Binding the Mor activator domain protein from Neisseria

The surface covered by this binder is a largely helical patch, with nonpolar side chains among charged and polar ones, and with adjoining loops. It belongs to a Mor transcription activator domain-containing protein from Neisseria. The binder is a 63-residue minibinder that meets the patch with two helices.

Target sequence: MKLPKLTPENLPTVRPYLPDTFLQLETVAGTQTALLLVSEHGGEQFPVAKGATVQGRRRNARITALVGEAAALRLAAYGQQRNIAIPACRKARKVLRNREIRAAYDMAEGSGMTAAALARRYGLNQRAIFNILKRNE

Starting binder sequence: SMTLSEQFAAAILIIVELMKLLMRDDLSKEERRILEEARSIVEALKDSIFDAMQEEKRREEQQ

Co-folded model of the target and the binder:
């Protein structure tokens, strides 16, 4: 099961769980660009050329098409080498998943999912489901 | 005072403006040399700030 996506709507609720690299991307290129990169390339090393040359601009055509020229220039300046490490933000997204699991378990009487059904749906064992249900997140 | 993160972002913005200037096709050889030197200096500063940010995080994790 895929982890929930970070969205503008849920991002404020999980800010304590975001990695510093996400916060850096957000500061450099804006919240919308950071969310887009995480959604499309989370966990990847995304190539970005640093050069102001014609070849550098050509190599950056994909990132420019994705985020726009202004954000692409900021990301090119941000990169430490030839790549940008795009965070997967798994910790924050696991918190979102755990909240979904808790909500499904706590649904109105007679309609809640069992721990066994939740384990199957989310690809976890029942022990993990009960540990999630005990957390205060 | 500016946090390290704010200093890093400021350095990035300066580098972006230098990159825009270097893309001009009406630069003299001297103008290009000065801008490339300025970019090199700010790139080194940006890398130094980034290293400081990583060390601060490492110390926080060690408590």
């Amino acid at each position: 099961m895929k982890l929930p996506k970070l969205t503008p709507e849920n991002l404020p609720t999980v800010r304590p769980y975001l990695p510093d690299t996400f916060l850096q991307l957000e500061t450099v290129a804006g919240t919308q660009t950071a969310l887009l990169l995480v959604s499309e390339h989370g966990g990847e090393q995304f190539p970005v050329a640093k050069g102001a040359t014609v070849q550098g601009r050509r190599r950056n055509a994909r990132i420019t098409a994705l985020v726009g020229e202004a954000a692409a220039l900021r990301l090119a300046a941000y990169g430490q080498q030839r790549n940008i490490a795009i965070p997967a933000c798994r910790k924050a997204r696991k918190v979102l998943r755990n909240r979904e699991i808790r909500a499904a378990y706590d649904m109105a009487e007679g309609s809640g999912m069992t721990a066994a059904a939740l384990a199957r749906r989310y690809g976890l064992n029942q022990r993990a489901i009960f540990n999630i249900l005990k957390r205060n997140e | 005072s500016m946090t390290l993160s704010e200093q890093f972002a400021a350095a990035i913005l300066i580098i972006v403006e230098l990159m825009k200037l270097l893309m001009r096709d009406d630069l003299s050889k001297e103008e290009r040399r000065i801008l490339e030197e300025a970019r090199s200096i700010v790139e080194a500063l940006k890398d130094s700030i980034f290293d400081a940010m990583q060390e601060e995080k490492r110390r926080e994790e060690q408590q």

All structures and outcomes here are plausible predictions from a structural model, and none has been checked by experiment.

At the start, the binder's first helix lays Phe8, Ile12, Ile15, Val16 and Lys20 across target Val28, Leu73, Arg74, Ala77 and Tyr78, while binder Met23 reaches target Ala52 and Arg57. The second helix meets target Asp20, Gln24, Lys50, Ala77 and Gln80. Every replacement is in the binder, and each mutant is compared with the parent, the best design so far. Replacements are carried forward only when a mutant becomes the parent.

Q: What do I12E and V16R do in the first helix?

A: Predicted binding is weaker. Binder Ile12 lies against target Val28, Arg74, Ala77 and Tyr78, and binder Val16 against target Leu73 and Arg74. The mutant cannot be placed reliably, but burying charges on this mostly nonpolar patch is probably costly.

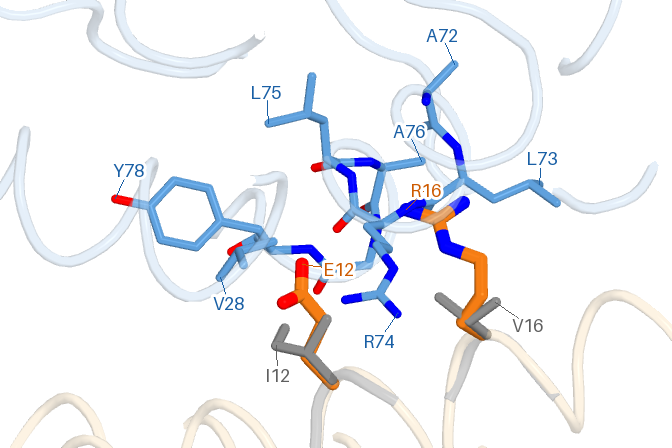
I12E and V16R are laid onto the parent's pose near target Val28, Leu73, Arg74 and Tyr78, with old side chains gray, new ones orange and target residues blue. Here and below, any dashes link polar atoms that lie close in one sampled model; only those that persist from model to model count as bonds in the text.

Q: How does a mutant with V16Y, K20F and K57H fare?

A: It is less likely to bind, by the model. In the parent, Val16 and Lys20 rest on target Leu73, while Lys57 forms a salt bridge with target Asp20. The aromatic rings may crowd Leu73, though no dependable pose is available to show it.

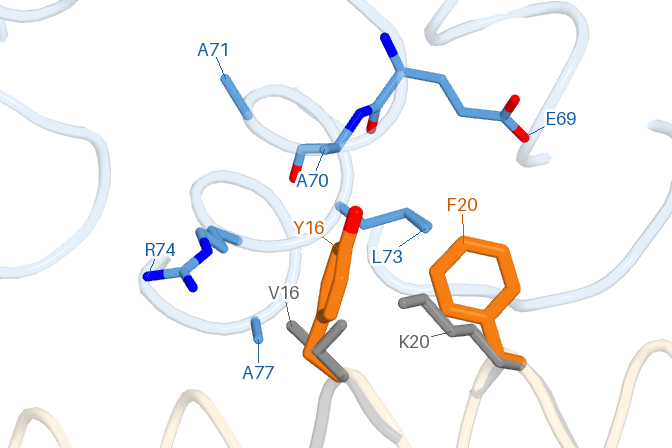
V16Y and K20F are overlaid on the parent's pose beside target Glu69, Leu73 and Arg74.

Q: What follows from L13P, I15V and E43W?

A: Predicted affinity is lower. The parent's Leu13 grazes target Arg74, its Ile15 covers target Ala77, and its Glu43 pairs with target Lys50. The mutant's placement is uncertain. Proline may disrupt the first helix, while valine has less reach and tryptophan cannot form the salt bridge.

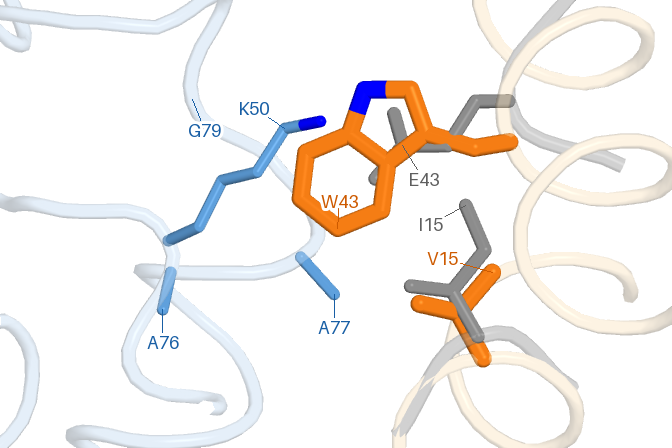
E43W and I15V appear with target Lys50, Ala76 and Ala77.

Q: What about I12M with M19W, both in the first helix?

A: The pair is inferior by the score. Binder Ile12 sits within the nonpolar patch, and binder Met19 lightly brushes target Lys50, Ala52, Leu73, Ala76 and Ala77. No trustworthy complex emerges. Since both replacements remain hydrophobic, shape or bulk may be the difficulty.

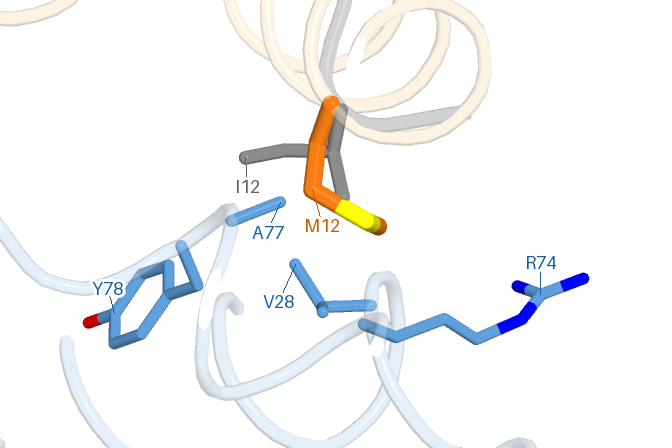
I12M is superimposed on the parent's pose among target Val28, Arg74, Ala77 and Tyr78.

Q: How do F8V, L13Y, M23W and F50H compare with the parent?

A: Predicted binding is about the same, and the parent stays. Binder Trp23 keeps methionine's contacts, reaches target Leu73 and hydrogen bonds to the backbone of target Ala52. Binder Val8 loses target Tyr78, which position 50 now meets in place of Gln80, and binder Tyr13 finds no lasting partner. Gains and losses may cancel.

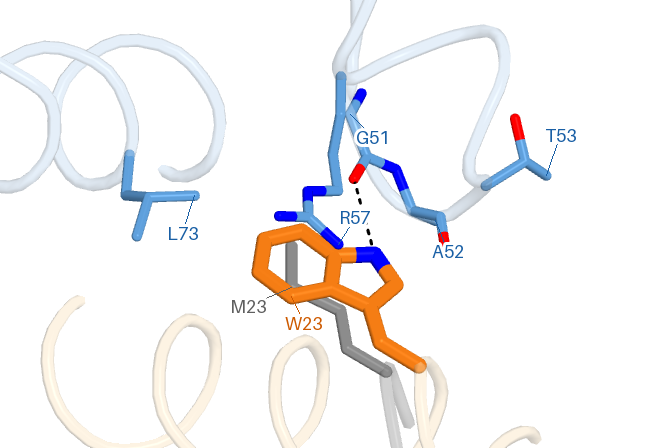
M23W is shown with target Ala52, Arg57 and Leu73.

Q: What happens with A9D and E43L, one in each helix?

A: The result is a predicted loss. The parent's Ala9 skims target Thr27, and its Glu43 pairs with target Lys50. With the new arrangement unresolved, the effect of adding a charge at the interface edge cannot be separated from that of removing the salt bridge.

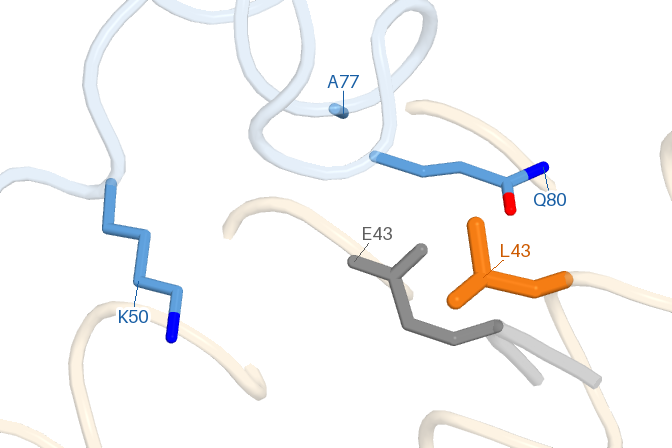
E43L is drawn with target Lys50, Ala77 and Gln80.

Q: And if E43L comes with I15V and K57E?

A: Binding is predicted to be weaker. The replacements remove the salt-bridge partners of target Lys50 and Asp20 and shorten the side chain over target Ala77. Binder Glu57 might also repel Asp20, but the model settles on no reliable pose.

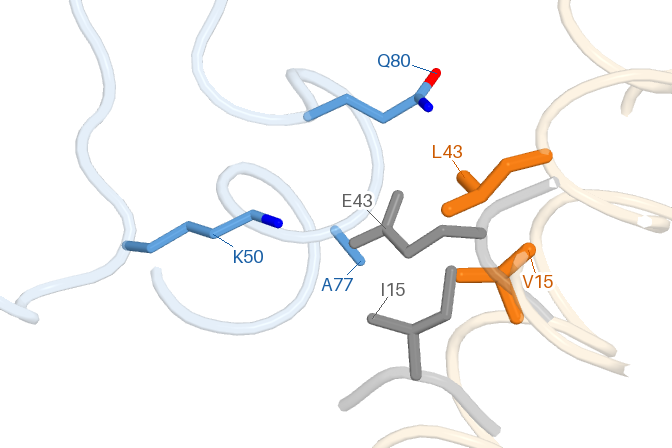
E43L and I15V are seen beside target Lys50, Ala77 and Gln80.

Q: What is the effect of L22I, K46E and F50N?

A: By the model, this mutant is less likely to bind. The parent's Leu22 only brushes target Ala52, but its Lys46 donates a hydrogen bond to the backbone of target Ala77 and its Phe50 leans on target Gln80. Glutamate cannot donate that bond and asparagine offers less packing surface, which may explain why the mutant docks uncertainly.

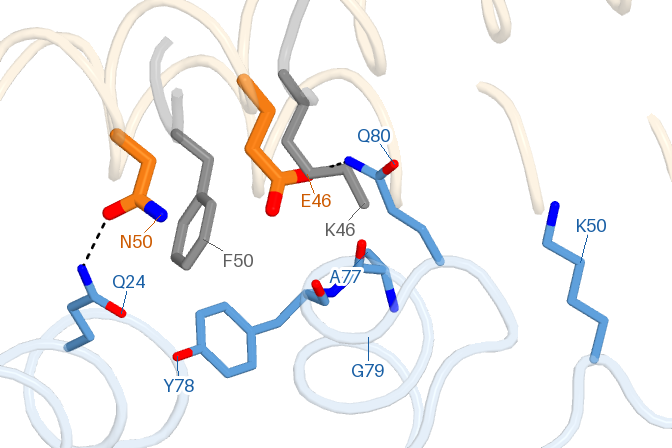
K46E and F50N appear with target Gln24, Lys50, Ala77 and Gln80.

Q: What comes of A9V and E61R, near opposite ends of the chain?

A: Predicted affinity is much higher, and this mutant becomes the parent. Binder Val9 only skims target Thr27, as alanine does. Binder Arg61 just reaches target Asp20, whereas glutamate has no stable contact. A more favorable charge near Asp20 may help, but such light contacts do not explain so large a gain.

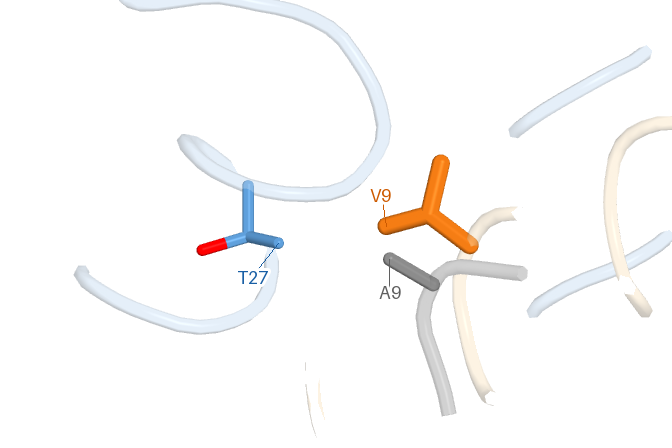
A9V is shown next to target Thr27.

Q: How do F50Y and K57M fare in the second helix?

A: They bring a large predicted loss. In this parent, Phe50 rests on target Gln24, whereas tyrosine only grazes target Gln24 and Gln80. Binder Met57 still lies against target Asp20 but forms no salt bridge. Looser packing at position 50 may contribute, although neither replacement is tested alone.

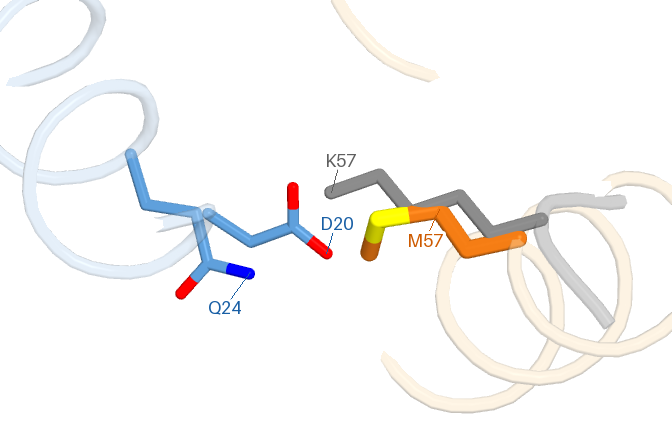
K57M is drawn with target Asp20 and Gln24.

Q: What do K46R, Q54Y and K57H do along the same helix?

A: The mutant is far inferior by the score. Binder Arg46 keeps the backbone bond to target Ala77 and reaches target Gln80, and binder His57 trades the salt bridge with target Asp20 for a hydrogen bond. Target Gln24 loses both its light contact with binder position 54 and its packing with binder Phe50, suggesting that the helix sits less snugly.

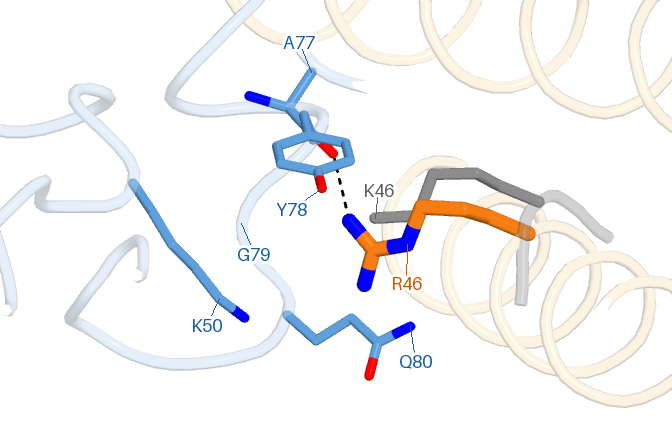
K46R appears among target Lys50, Ala77, Tyr78 and Gln80.

Q: What results from M19L, R39K and D47N?

A: Predicted binding is stronger, so all three pass into the new parent. Binder Leu19 settles onto target Leu73, which methionine only brushes, and binder Met23 joins it there. Binder Lys39 keeps the backbone bond to target Lys50 without arginine's close approach of like charges. Either change could help, even though binder position 47 loses its hydrogen bond to target Gln80 and binder Glu43 loses its salt bridge.

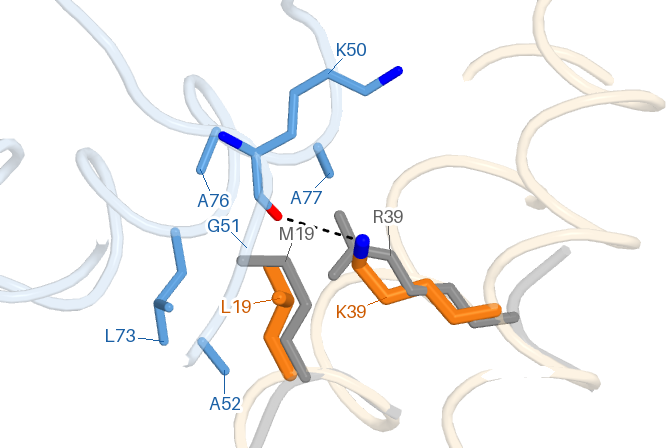
M19L and R39K are shown with target Lys50, Ala52, Leu73 and Ala77.

Q: What about S40D and E43T in the second helix?

A: Predicted affinity is essentially unchanged, and neither is kept. Binder Asp40 gains a hydrogen bond to target Gln81, and binder Thr43 lies against target Gln80 and Gln81. Meanwhile binder Leu19 shifts from target Leu73 to Ala76 and Ala77, and binder Lys39 from target Lys50 to Gln80. This looks like an even exchange.

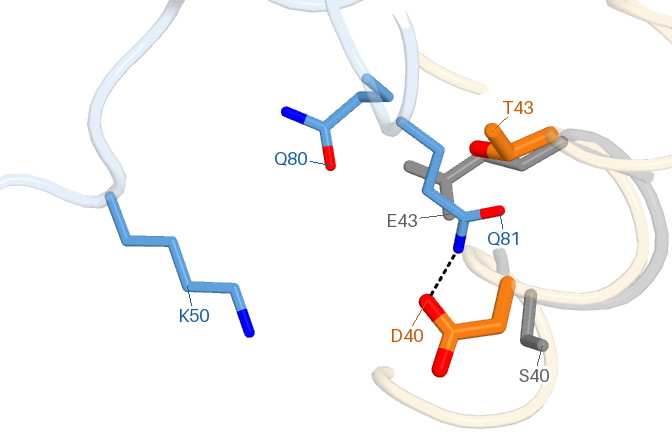
E43T and S40D appear beside target Lys50, Gln80 and Gln81.

Q: How does a mutant with F8W, L13D, S40D and A44K do?

A: It is superior by the score and becomes the parent. Where binder Phe8 covers only target Tyr78, the larger tryptophan also spans target Gln24, Thr27 and Val28. Binder Asp13 turns a glancing contact with target Arg74 into a salt bridge. Binder Asp40 and Lys44 have no lasting target contact, so the first-helix replacements are the likelier contributors.

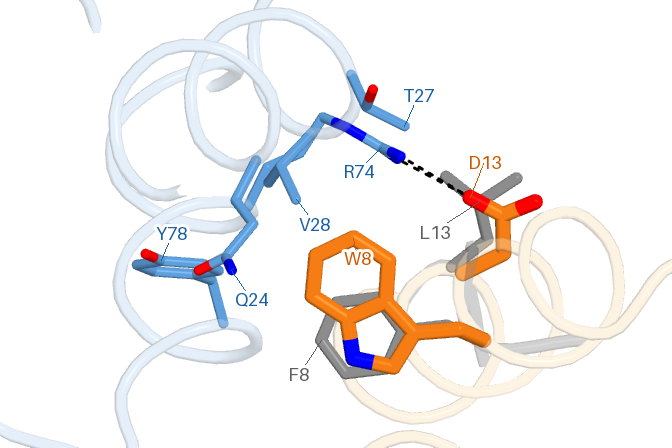
F8W and L13D are drawn with target Gln24, Thr27, Val28, Arg74 and Tyr78.

Q: What follows from D13E, K20I, K46I and F50N?

A: Predicted binding is much weaker. The parent's Lys46 now hydrogen bonds to the backbone of target Ala77, Tyr78 and Gly79, which an isoleucine side chain cannot do. The other replacements alter the partners of target Arg74, Leu73 and Gln24. The mutant has no convincing pose, so the cause remains open.

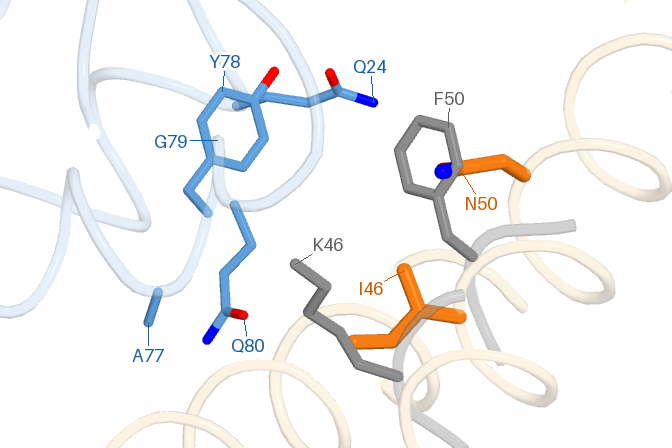
K46I and F50N are shown with target Gln24, Ala77, Tyr78 and Gly79.

Q: What happens when W8F and L19M restore earlier residues, alongside N47Q?

A: There is a predicted loss. Binder Phe8 retains only target Tyr78, and binder Met19 lies on target Ala76 instead of Leu73. Binder Gln47 keeps the hydrogen bond that this parent's Asn47 makes to target Gln80, but loses the packing. Reduced coverage at these sites is a plausible cause.

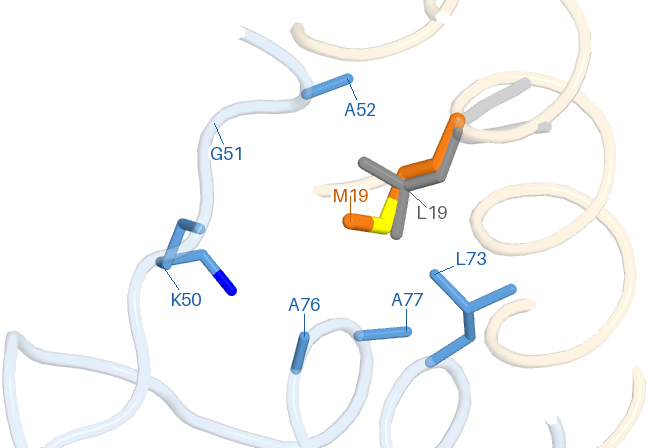
L19M is seen with target Ala52, Leu73, Ala76 and Ala77.

Q: What is the effect of D13F, K20S, F50R and K57E?

A: The model finds this mutant far less likely to bind. It gives up the parent's salt bridges to target Arg74 and Asp20, shortens a side chain lying on target Leu73, and swaps the ring on target Gln24 for a charge. Any of these could matter, and its position on the target is too uncertain to tell.

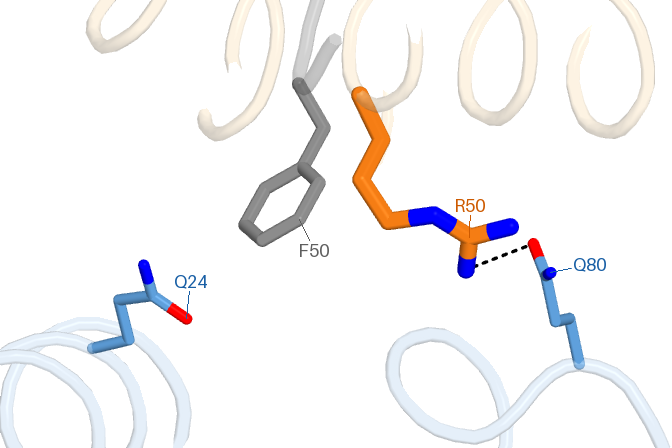
F50R is drawn beside target Gln24 and Gln80.

Q: How do W8F, A10L, M23K and F50E fare together?

A: Predicted affinity is far lower. Binder Phe8 keeps target Val28 and Tyr78 but loses Gln24 and Thr27. Binder Lys23 leaves target Arg57, perhaps through charge repulsion, and only grazes Leu73. Binder Glu50 merely brushes target Gln24 and Tyr78, while position 10 stays off the interface. Thinner packing probably contributes, as may binder Lys46 losing its bonds to target Ala77 and Gly79.

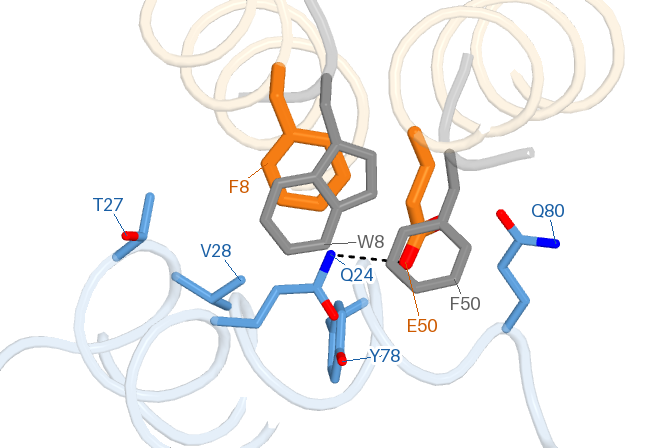
W8F and F50E appear with target Gln24, Thr27, Val28 and Tyr78.

Q: What do S5A, D13T and K57L do?

A: The mutant is about level by the score, and the parent stays. Binder Ala5 loses a faint contact with target Thr27, binder Thr13 replaces the salt bridge to target Arg74 with a hydrogen bond, and binder Leu57 lets go of target Asp20. Neither salt bridge appears essential here, which cautions against blaming earlier losses on position 57 alone.

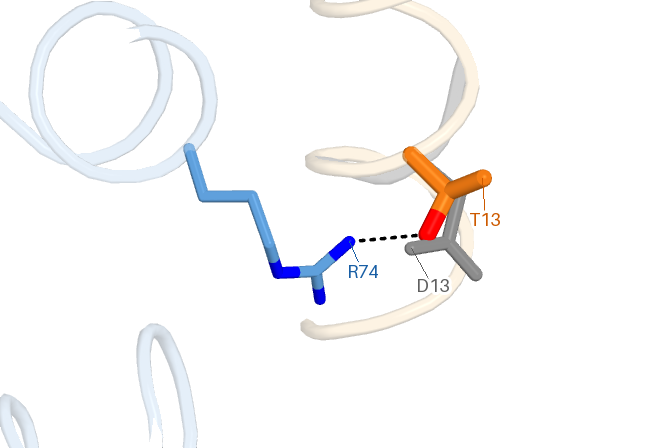
D13T is shown with target Arg74.

The best design overall is the parent formed by F8W, L13D, S40D and A44K, which also inherits A9V, E61R, M19L, R39K and D47N. Its predicted binding is much stronger than that of the starting binder, and its interface is modelled with confidence.

Final binder sequence: SMTLSEQWVAAIDIIVELLKLLMRDDLSKEERRILEEAKDIVEKLKNSIFDAMQEEKRRERQQ

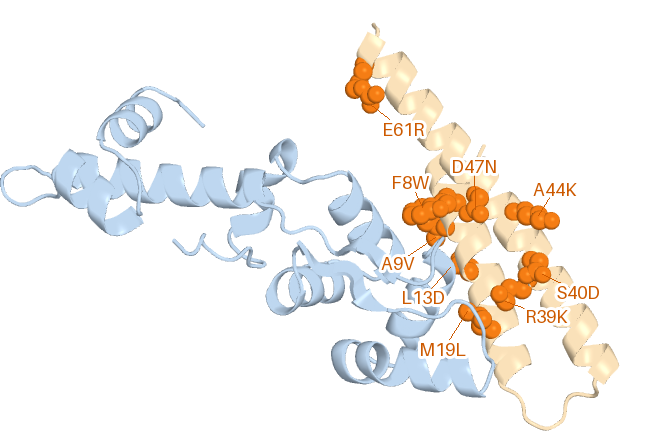
The whole final complex is shown with the target pale blue, the binder pale orange and the side chains that differ from the start as orange spheres.

On the binder's first helix, the predictions favor well-fitted nonpolar surface. This means a broad aromatic at position 8 over target Gln24, Thr27, Val28 and Tyr78, isoleucine at 15 on target Ala77, and binder Val16, Leu19, Met23 and the long chain of Lys20 around target Leu73. Position 13 suits a short polar partner for target Arg74, either aspartate or threonine.

On the second helix, they favor lysine at 46 to bond with the target backbone from Ala77 to Gly79, asparagine at 47 against target Gln80, and phenylalanine at 50 on target Gln24. Binder Glu43 and Lys57 pair with target Lys50 and Asp20, though each is replaceable in some combinations. Binder Val9 and Arg61 together bring a large predicted gain despite their light contacts.

The predictions disfavor charges at binder positions 12 and 16, proline within the first helix, replacing Lys46, and charged or small polar residues at 50. Each of these cautions comes from mutants with several replacements, so the share of any one position remains an inference.